How does an antibody grip a surface where greasy side chains, exposed backbone and charges of both signs lie side by side? Covering the nonpolar parts is generally favorable, but every polar group that loses its water needs a new partner. That is the problem posed by our target, a bacterial orphan protein, and our binder is an antibody Fv. Every structure and every effect on binding described here is computed, and none is measured.

The target sequence is: MQIKLPLAEEKKLTVLSRIEPGCLGPEGIKHVAAFCEFAQKQLSSLDSDFVHWQLSPRHDKNQAEMQYQLSNKTLSYQQAERYLALFDQSLDTFESHLHEQLAQLIDQYLGQ

The starting antibody is: VH: EVQLVESGGGLVQPGGSLRLSCAASEFTSNAPGESWVRQAPGKGLEWVSVIDWDGDGDYADSVKGRFTISRDSSKNTLYLQMNSLRAEDTAVYYCARRWFFARHIYWGQGTLVTVSS VL: DIQMTQPPSPLFASVGDRVTITCRASQSIHNYVAWYQQKPGKAPKLLIYKGSIQESGVPSRFSGSGSETEFTLTISSLQPDDFATYYCQQSNRDSWTFGQGTKVEIK

Predicted structure:
Amino acid sequence: MQIKLPLAEEKKLTVLSRIEPGCLGPEGIKHVAAFCEFAQKQLSSLDSDFVHWQLSPRHDKNQAEMQYQLSNKTLSYQQAERYLALFDQSLDTFESHLHEQLAQLIDQYLGQ
Amino acid sequence: EVQLVESGGGLVQPGGSLRLSCAASEFTSNAPGESWVRQAPGKGLEWVSVIDWDGDGDYADSVKGRFTISRDSSKNTLYLQMNSLRAEDTAVYYCARRWFFARHIYWGQGTLVTVSS
Amino acid sequence: DIQMTQPPSPLFASVGDRVTITCRASQSIHNYVAWYQQKPGKAPKLLIYKGSIQESGVPSRFSGSGSETEFTLTISSLQPDDFATYYCQQSNRDSWTFGQGTKVEIK
């Protein structure tokens, strides 16, 4: 079965990535909200056929850094893995690629 | 590649004090989480303490009130002040650093602390 | 605290065996598990992190799988260098916890 891309918006995987302020340095709390807005704009074309990115600060250390939703329902890791498998991706490598991109965007945002 | 080198281990009497240091080979623009982990002879790994990017420290119950974690960012050095030492604190102490996103954990080579009369 | 439980040591195996070591978390930790190899007198060596991601320089015979509460380290064909103690570790919370270790010994 071939999946027609881009998916309708309601069928896209929502990927919530919560950003630790410390990744922006000791004063990251002052910058993290603006960075999230910057990074969300920069990532808007990444995997956009099936992914909807949501970046926000991680203010509560008990909140997960990564969360997946489909049709406004939070998915388990296994459900997100099955969804990503339709696009020939594993969850672990998908997250590692995102995190590599975020590291580059941090350097760009900080002028490095 | 970040390299972590612990120092300050040695022989100390019960009730004594010792300060461990962990020097990192590189400075970075971010503020990683930094931890101490210990291993008593013949035993498994035991987390001791962490200091986060915001300077907030946390401790294992077994050391709470006796050990203090601190960091000097200008020297890229992590410290563990150990007071009121007990025989059960005898261990190899490792520093470890967690980088954001990848959750990589880098370990030092360890420094031996022996608490004995 | 999040408890990490490994099977009792030792685990006896022969060169060439497929070896699996399981680790159970007392609550869901997503994929925030790491696996370490440790030989006497040496620091722990990271093998696998984030559930299944292999650390650079680690032989391909080491793999990780699982999610949520159950995780597995697999050595597809045990080599003489692989007789060591293996620890799982959760990093879902900054107060890390380790499994008690599983020593792989020659049969």

Numbering runs sequentially along each chain, with no antibody scheme. At the start, heavy-chain loops cover the target's E20 to C23 stretch, reach its K61 and E65, and rest against the helix bearing H99, L102 and I106. Light-chain residues meet target Y77, D92, E95 and H99.

What happens if we change F to I at heavy-chain position 101 and Y to R at light-chain position 32? Predicted affinity is lower than at the start. Heavy-chain F101, in CDR-H3, lies against target C23, H99, L102 and I106, while light-chain Y32 only grazes E65 and M66. The mutant cannot be placed reliably on the target, so its contacts offer no explanation.

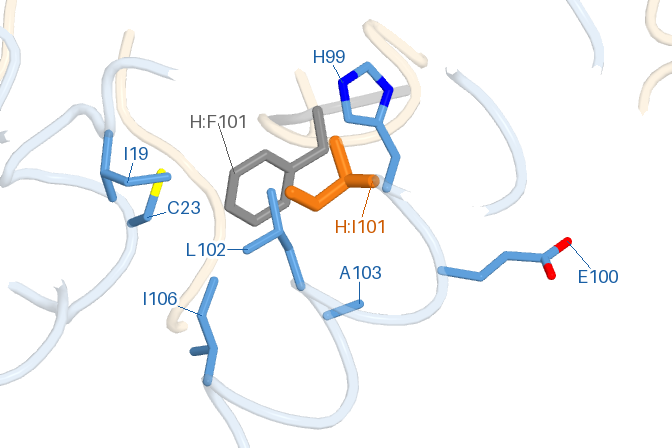
F to I at heavy-chain position 101, with the old side chain gray, the new one orange, and target residues including C23, H99, L102 and I106 blue. Each close-up shows one of several predicted models, with close polar atoms joined by dashes; the text counts only contacts that most of the models share.

Does a longer acid matter, with D to E at heavy-chain position 52? Predicted affinity is essentially unchanged, and the starting design stays. Either acid in this CDR-H2 position lies against target K61 and forms a salt bridge with it, so the flexible lysine seems to accommodate the extra length.

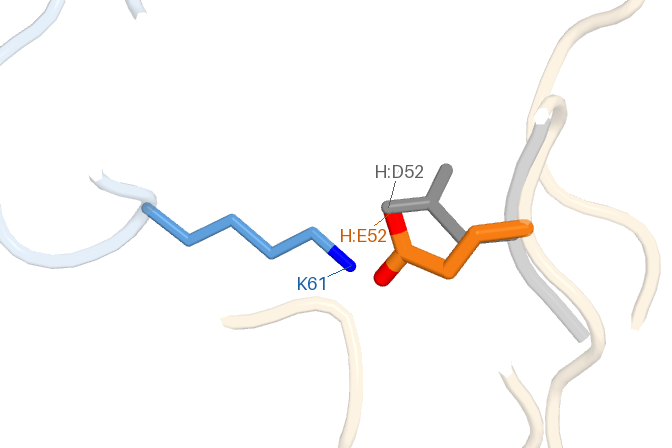
D to E at heavy-chain position 52, beside target K61.

What about D to Y at light-chain position 94? This mutant scores below the starting design. The CDR-L3 aspartate has no lasting contact, whereas tyrosine hydrogen bonds to target E20 and leans on K61. Elsewhere, light-chain H30 loses its hydrogen bond to target E95 and heavy-chain F100 leaves G22, so the new contacts may cost more than they return.

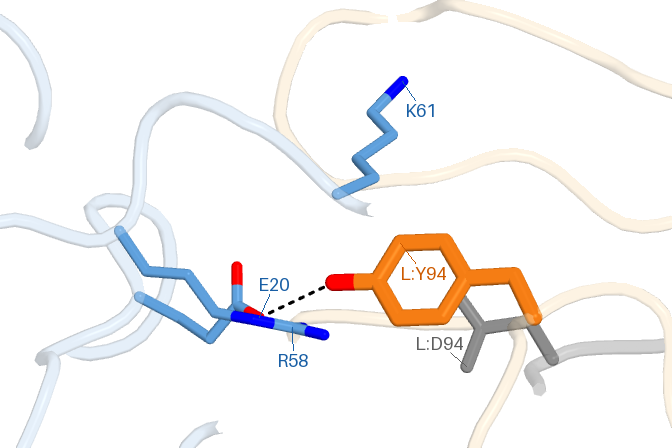
D to Y at light-chain position 94, with target E20, R58 and K61.

Suppose we combine A to F at heavy-chain position 31 with D to E at heavy-chain position 52? Predicted affinity is higher, and both replacements enter the best design so far. In CDR-H1, F31 keeps alanine's backbone hydrogen bond to target G22 and adds packing against G22, G25 and P26. Glycine and proline offer an exposed surface that a flat ring can cover.

Heavy-chain E52 still touches target K61, but loses the salt bridge and sits near the like charge of E20, which now pairs with heavy-chain R98. Since E52 alone makes little difference, the phenylalanine is the likelier source of the gain, although the two may cooperate.

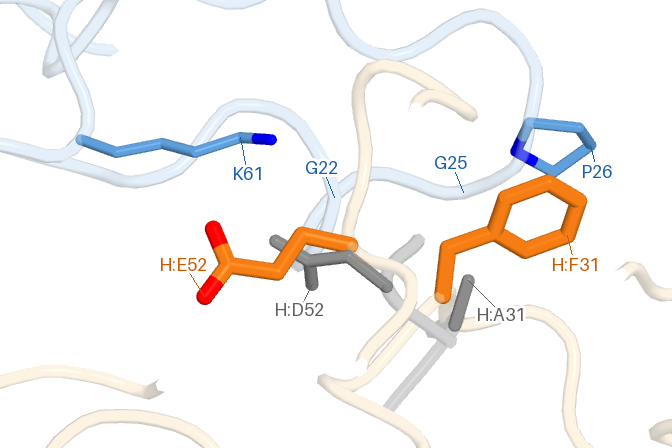
A to F at heavy-chain position 31 and D to E at heavy-chain position 52, with target G22, G25, P26 and K61.

How does this design respond to R to N at heavy-chain position 103 plus D to Y at light-chain position 94? It scores far below the best design so far. Heavy-chain R103 forms a salt bridge with target E65, despite the nearby positive R58, and the short, neutral asparagine finds no steady partner. Light-chain Y94 trades a like-charge encounter with target E20 for packing and a hydrogen bond, but heavy-chain R98 switches from E20 to E65. Disturbed charge pairing is a plausible cause, with the blame undivided.

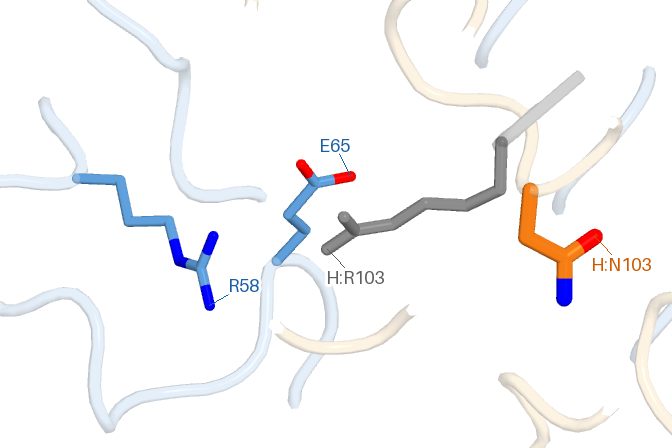
R to N at heavy-chain position 103, with target R58 and E65.

What follows from S to M at heavy-chain position 29 and N to K at heavy-chain position 30? The pair lowers predicted affinity. Methionine rests on target P26, which serine only brushes, but lysine gives up asparagine's hydrogen bond to the backbone of target C23. Neighboring heavy-chain F31 also loses its bond to G22 and its contact with P26, suggesting that the loop sits less snugly.

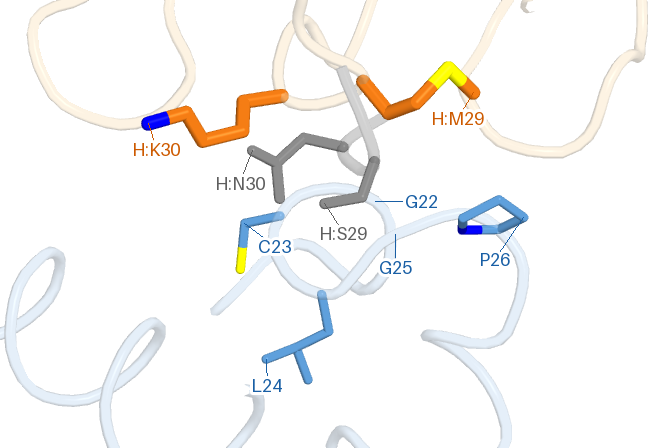
S to M at heavy-chain position 29 and N to K at heavy-chain position 30, along target G22 to P26.

And if we make W to Y at heavy-chain position 53 and R to G at light-chain position 93? The mutant scores about level with the best design so far, and neither replacement is kept. Tryptophan touches target P21 and H59 here, and tyrosine covers P21, G22 and P26. The light-chain arginine has only a glancing contact with target N62 to lose. The antibody shifts, with heavy-chain R103 gaining a salt bridge to E20 as heavy-chain D54 loses one to K61, so gains and losses may cancel.

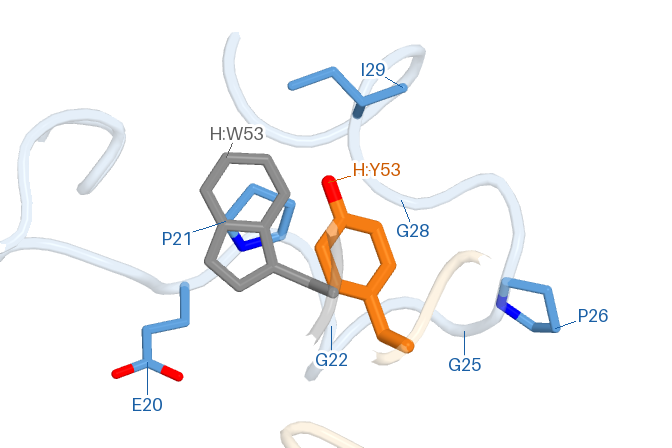
W to Y at heavy-chain position 53, near target residues including P21, G22 and P26.

Where do F to L at heavy-chain position 31 and R to E at heavy-chain position 103 take us? Predicted affinity is much lower. Leucine preserves the backbone bond to target G22 and the packing on G25 and P26. Glutamate abandons the salt bridge with target E65 and hydrogen bonds to H99 instead. Reversing a charge beside an acidic patch is the natural suspect, though this mutant does not isolate it.

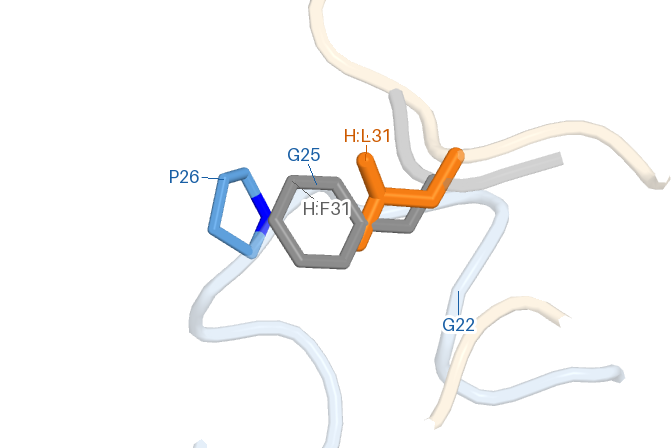
F to L at heavy-chain position 31, with target G22, G25 and P26.

What does G to Q at heavy-chain position 33 do? It puts the mutant far below the best design so far. Neither residue makes steady contact with the target, yet the antibody moves, and heavy-chain N30, R98 and F100 lose their respective contacts with target C23, E20 and G22. Perhaps CDR-H1 needs the small size or backbone freedom of glycine here.

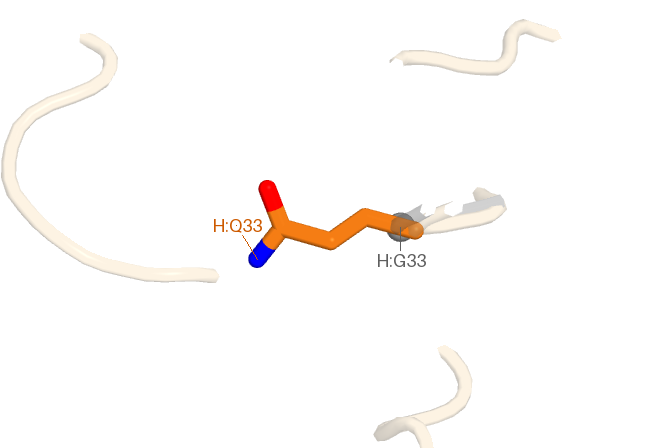
G to Q at heavy-chain position 33, with the old binder laid onto the new pose and no target residue near enough to draw.

How about F to L at heavy-chain position 101? Predicted affinity comes out lower. Leucine still meets target H99 and L102, and adds A103 and a backbone hydrogen bond to H99, but no longer reaches I106. CDR-H1 also loses its hydrogen bonds to target G22 and C23. The larger ring probably fills this helical surface better, which would fit the earlier mutant carrying isoleucine.

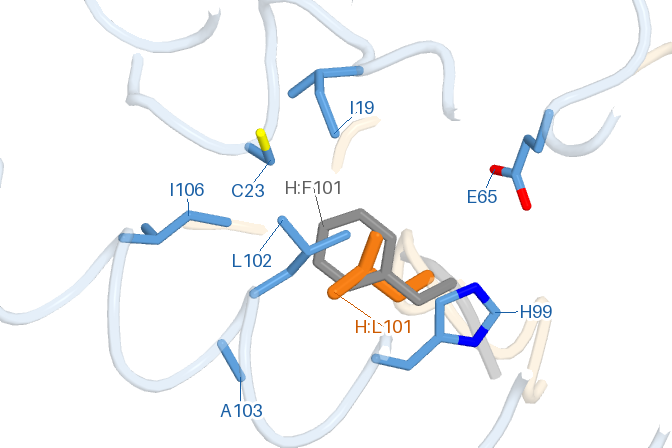
F to L at heavy-chain position 101, among target residues including H99, L102, A103 and I106.

What comes of H to Q at light-chain position 30? The mutant scores above the best design so far and takes its place. In CDR-L1, histidine lies against target Y77 and L91 and hydrogen bonds to E95. Glutamine keeps Y77 and bonds to the backbone of M66, while light-chain N31 picks up Y77 and E95. Farther away, heavy-chain D56 gains a salt bridge with K61, although CDR-H1 loses contacts. The flexible amide may let the light-chain loop share out its polar partners more comfortably.

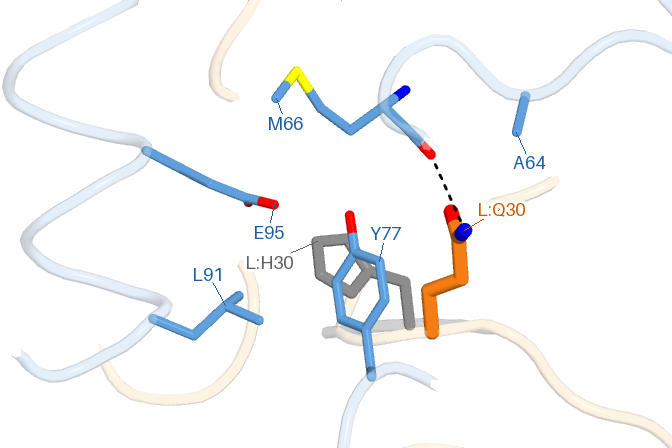
H to Q at light-chain position 30, with target A64, M66, Y77, L91 and E95.

With that glutamine in place, what about N to F at light-chain position 31? Predicted affinity is far lower. Asparagine touches target Y77 and hydrogen bonds to D92 and E95. Phenylalanine lies against Y77, L91 and E95 but cannot donate those bonds, and light-chain S52 loses its backbone bond to D92. Covering carboxylates without offering them a partner is probably expensive.

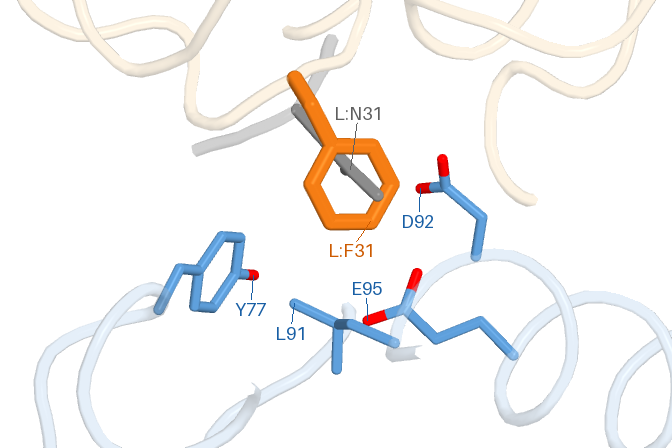
N to F at light-chain position 31, with target Y77, L91, D92 and E95.

How does D to Y at light-chain position 94 fare alone in this newer design? It scores far below the best design so far. Aspartate has no steady contact, while tyrosine presses on target E20, and the salt bridge from heavy-chain R98 to E20 disappears. Every mutant with this tyrosine has lost ground, suggesting that the ring intrudes on the charged groups around E20.

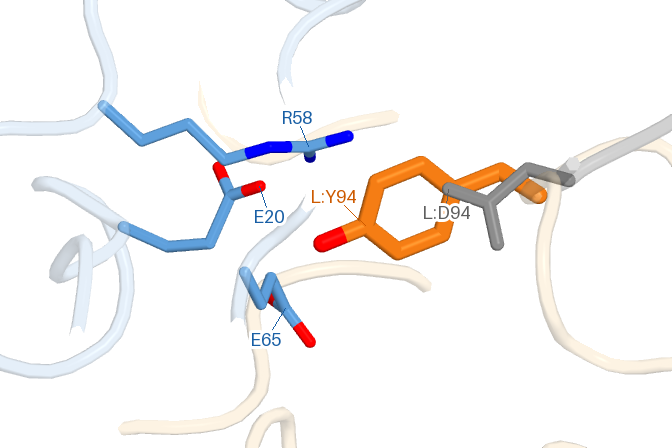
D to Y at light-chain position 94, with target E20, R58 and E65.

What if we change W to L at heavy-chain position 53? The result is lower predicted affinity. Tryptophan now spans target P21, G22 and I29, whereas leucine reaches only G22, and nearby heavy-chain D56 loses its salt bridge with K61. Being nonpolar is apparently not enough without the breadth of a ring.

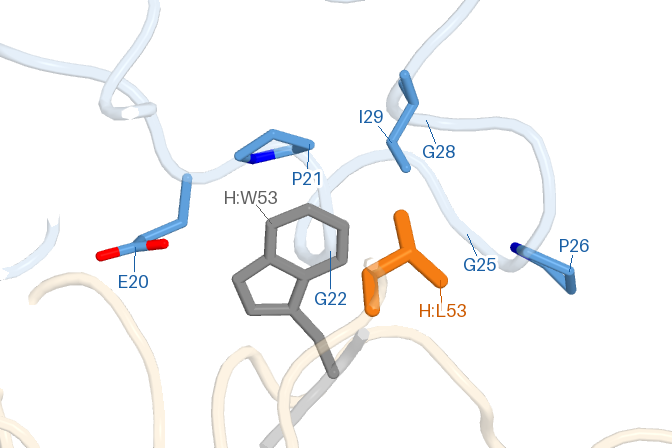
W to L at heavy-chain position 53, near target residues including P21, G22 and I29.

What is the effect of R to I at heavy-chain position 98? Predicted affinity is much lower. This CDR-H3 arginine forms salt bridges with target E20 and E65, and isoleucine holds on to nothing. Heavy-chain F31 regains its contacts with G22 and P26, but that does not compensate. The simplest reading is that these neighboring acids need a positive partner.

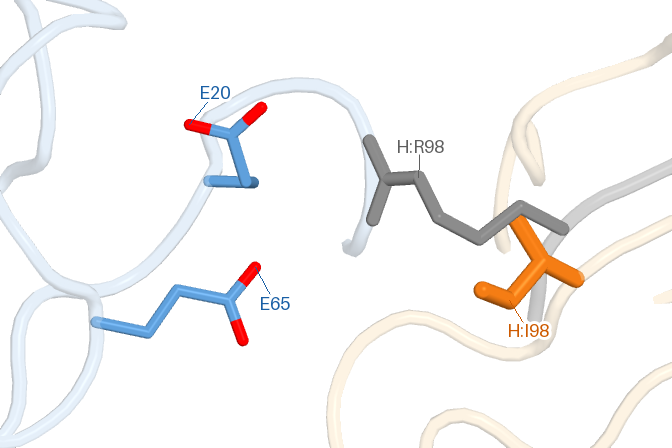
R to I at heavy-chain position 98, with target E20 and E65.

And W to G at heavy-chain position 53? This mutant scores below the best design so far. Packing on target P21, G22 and I29 gives way to faint contact with G22, G25 and P26. Heavy-chain D54 and D56 lose their salt bridges to K61 while heavy-chain E52 gains one, so the ring may help position CDR-H2 as well as cover the target.

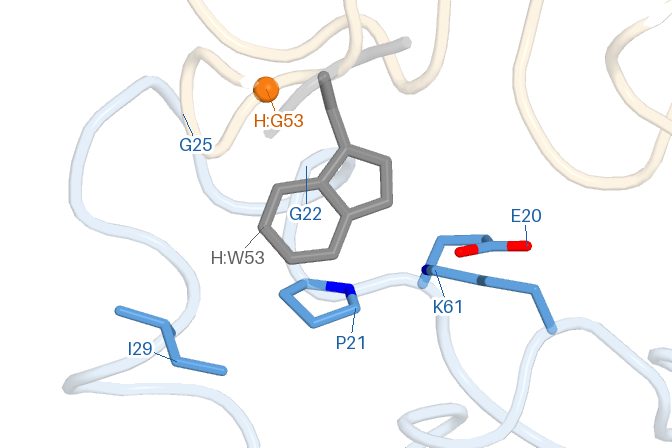
W to G at heavy-chain position 53, with target residues including P21, G22, I29 and K61.

What happens when W to L at heavy-chain position 53 comes with A to I at heavy-chain position 102? Together they score far below the best design so far. Leucine exchanges tryptophan's contacts for target G25 alone, and heavy-chain D54 and D56 lose their bridges to K61. Alanine just skims target H99, and isoleucine just skims E65. The drop exceeds that for leucine alone, which implicates isoleucine in this pairing, though its own contacts do not say why.

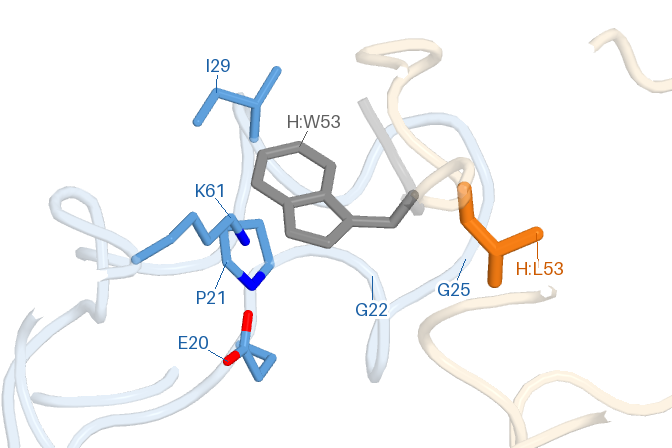
W to L at heavy-chain position 53, with target residues including P21, G25, I29 and K61.

The best design overall carries A to F at heavy-chain position 31, D to E at heavy-chain position 52 and H to Q at light-chain position 30. Its predicted affinity is much higher than the starting antibody's, and its interface is modelled with moderate confidence.

Its sequence is: VH: EVQLVESGGGLVQPGGSLRLSCAASEFTSNFPGESWVRQAPGKGLEWVSVIEWDGDGDYADSVKGRFTISRDSSKNTLYLQMNSLRAEDTAVYYCARRWFFARHIYWGQGTLVTVSS VL: DIQMTQPPSPLFASVGDRVTITCRASQSIQNYVAWYQQKPGKAPKLLIYKGSIQESGVPSRFSGSGSETEFTLTISSLQPDDFATYYCQQSNRDSWTFGQGTKVEIK

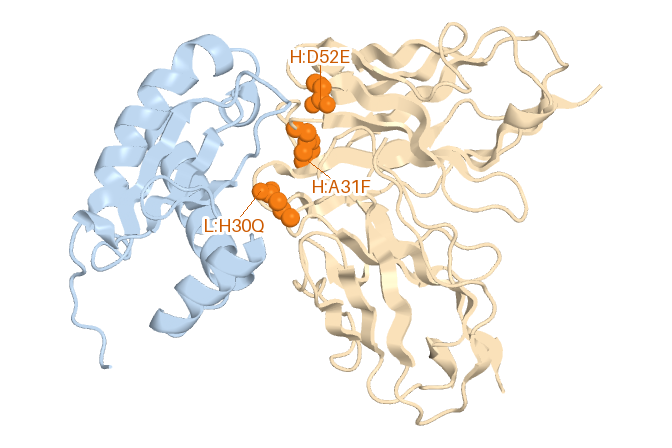
The whole final complex, with the target pale blue, the binder pale orange and the side chains that differ from the start as orange spheres.

So what does this target want from a binder? The predictions favor aromatic rings on its nonpolar patches: heavy-chain F101 against target I19, H99, L102 and I106, and heavy-chain W53 over P21, G22 and I29, where tyrosine may also serve. Heavy-chain F31 belongs to a favored pair, though its contacts do not persist in the final model. They favor matched charges, with heavy-chain R98 facing target E20 and E65, heavy-chain R103 facing E65, and CDR-H2 acids around K61. They also favor amides at light-chain positions 30 and 31, bonding to the target's M66 backbone and to D92 and E95.

By the same predictions, avoid removing those arginines, trading the rings at heavy-chain positions 53 and 101 for smaller nonaromatic residues, or placing rings at light-chain positions 31 and 94 beside target acids. Heavy-chain position 33, and probably 102, is best left small, even though neither makes much contact with the target.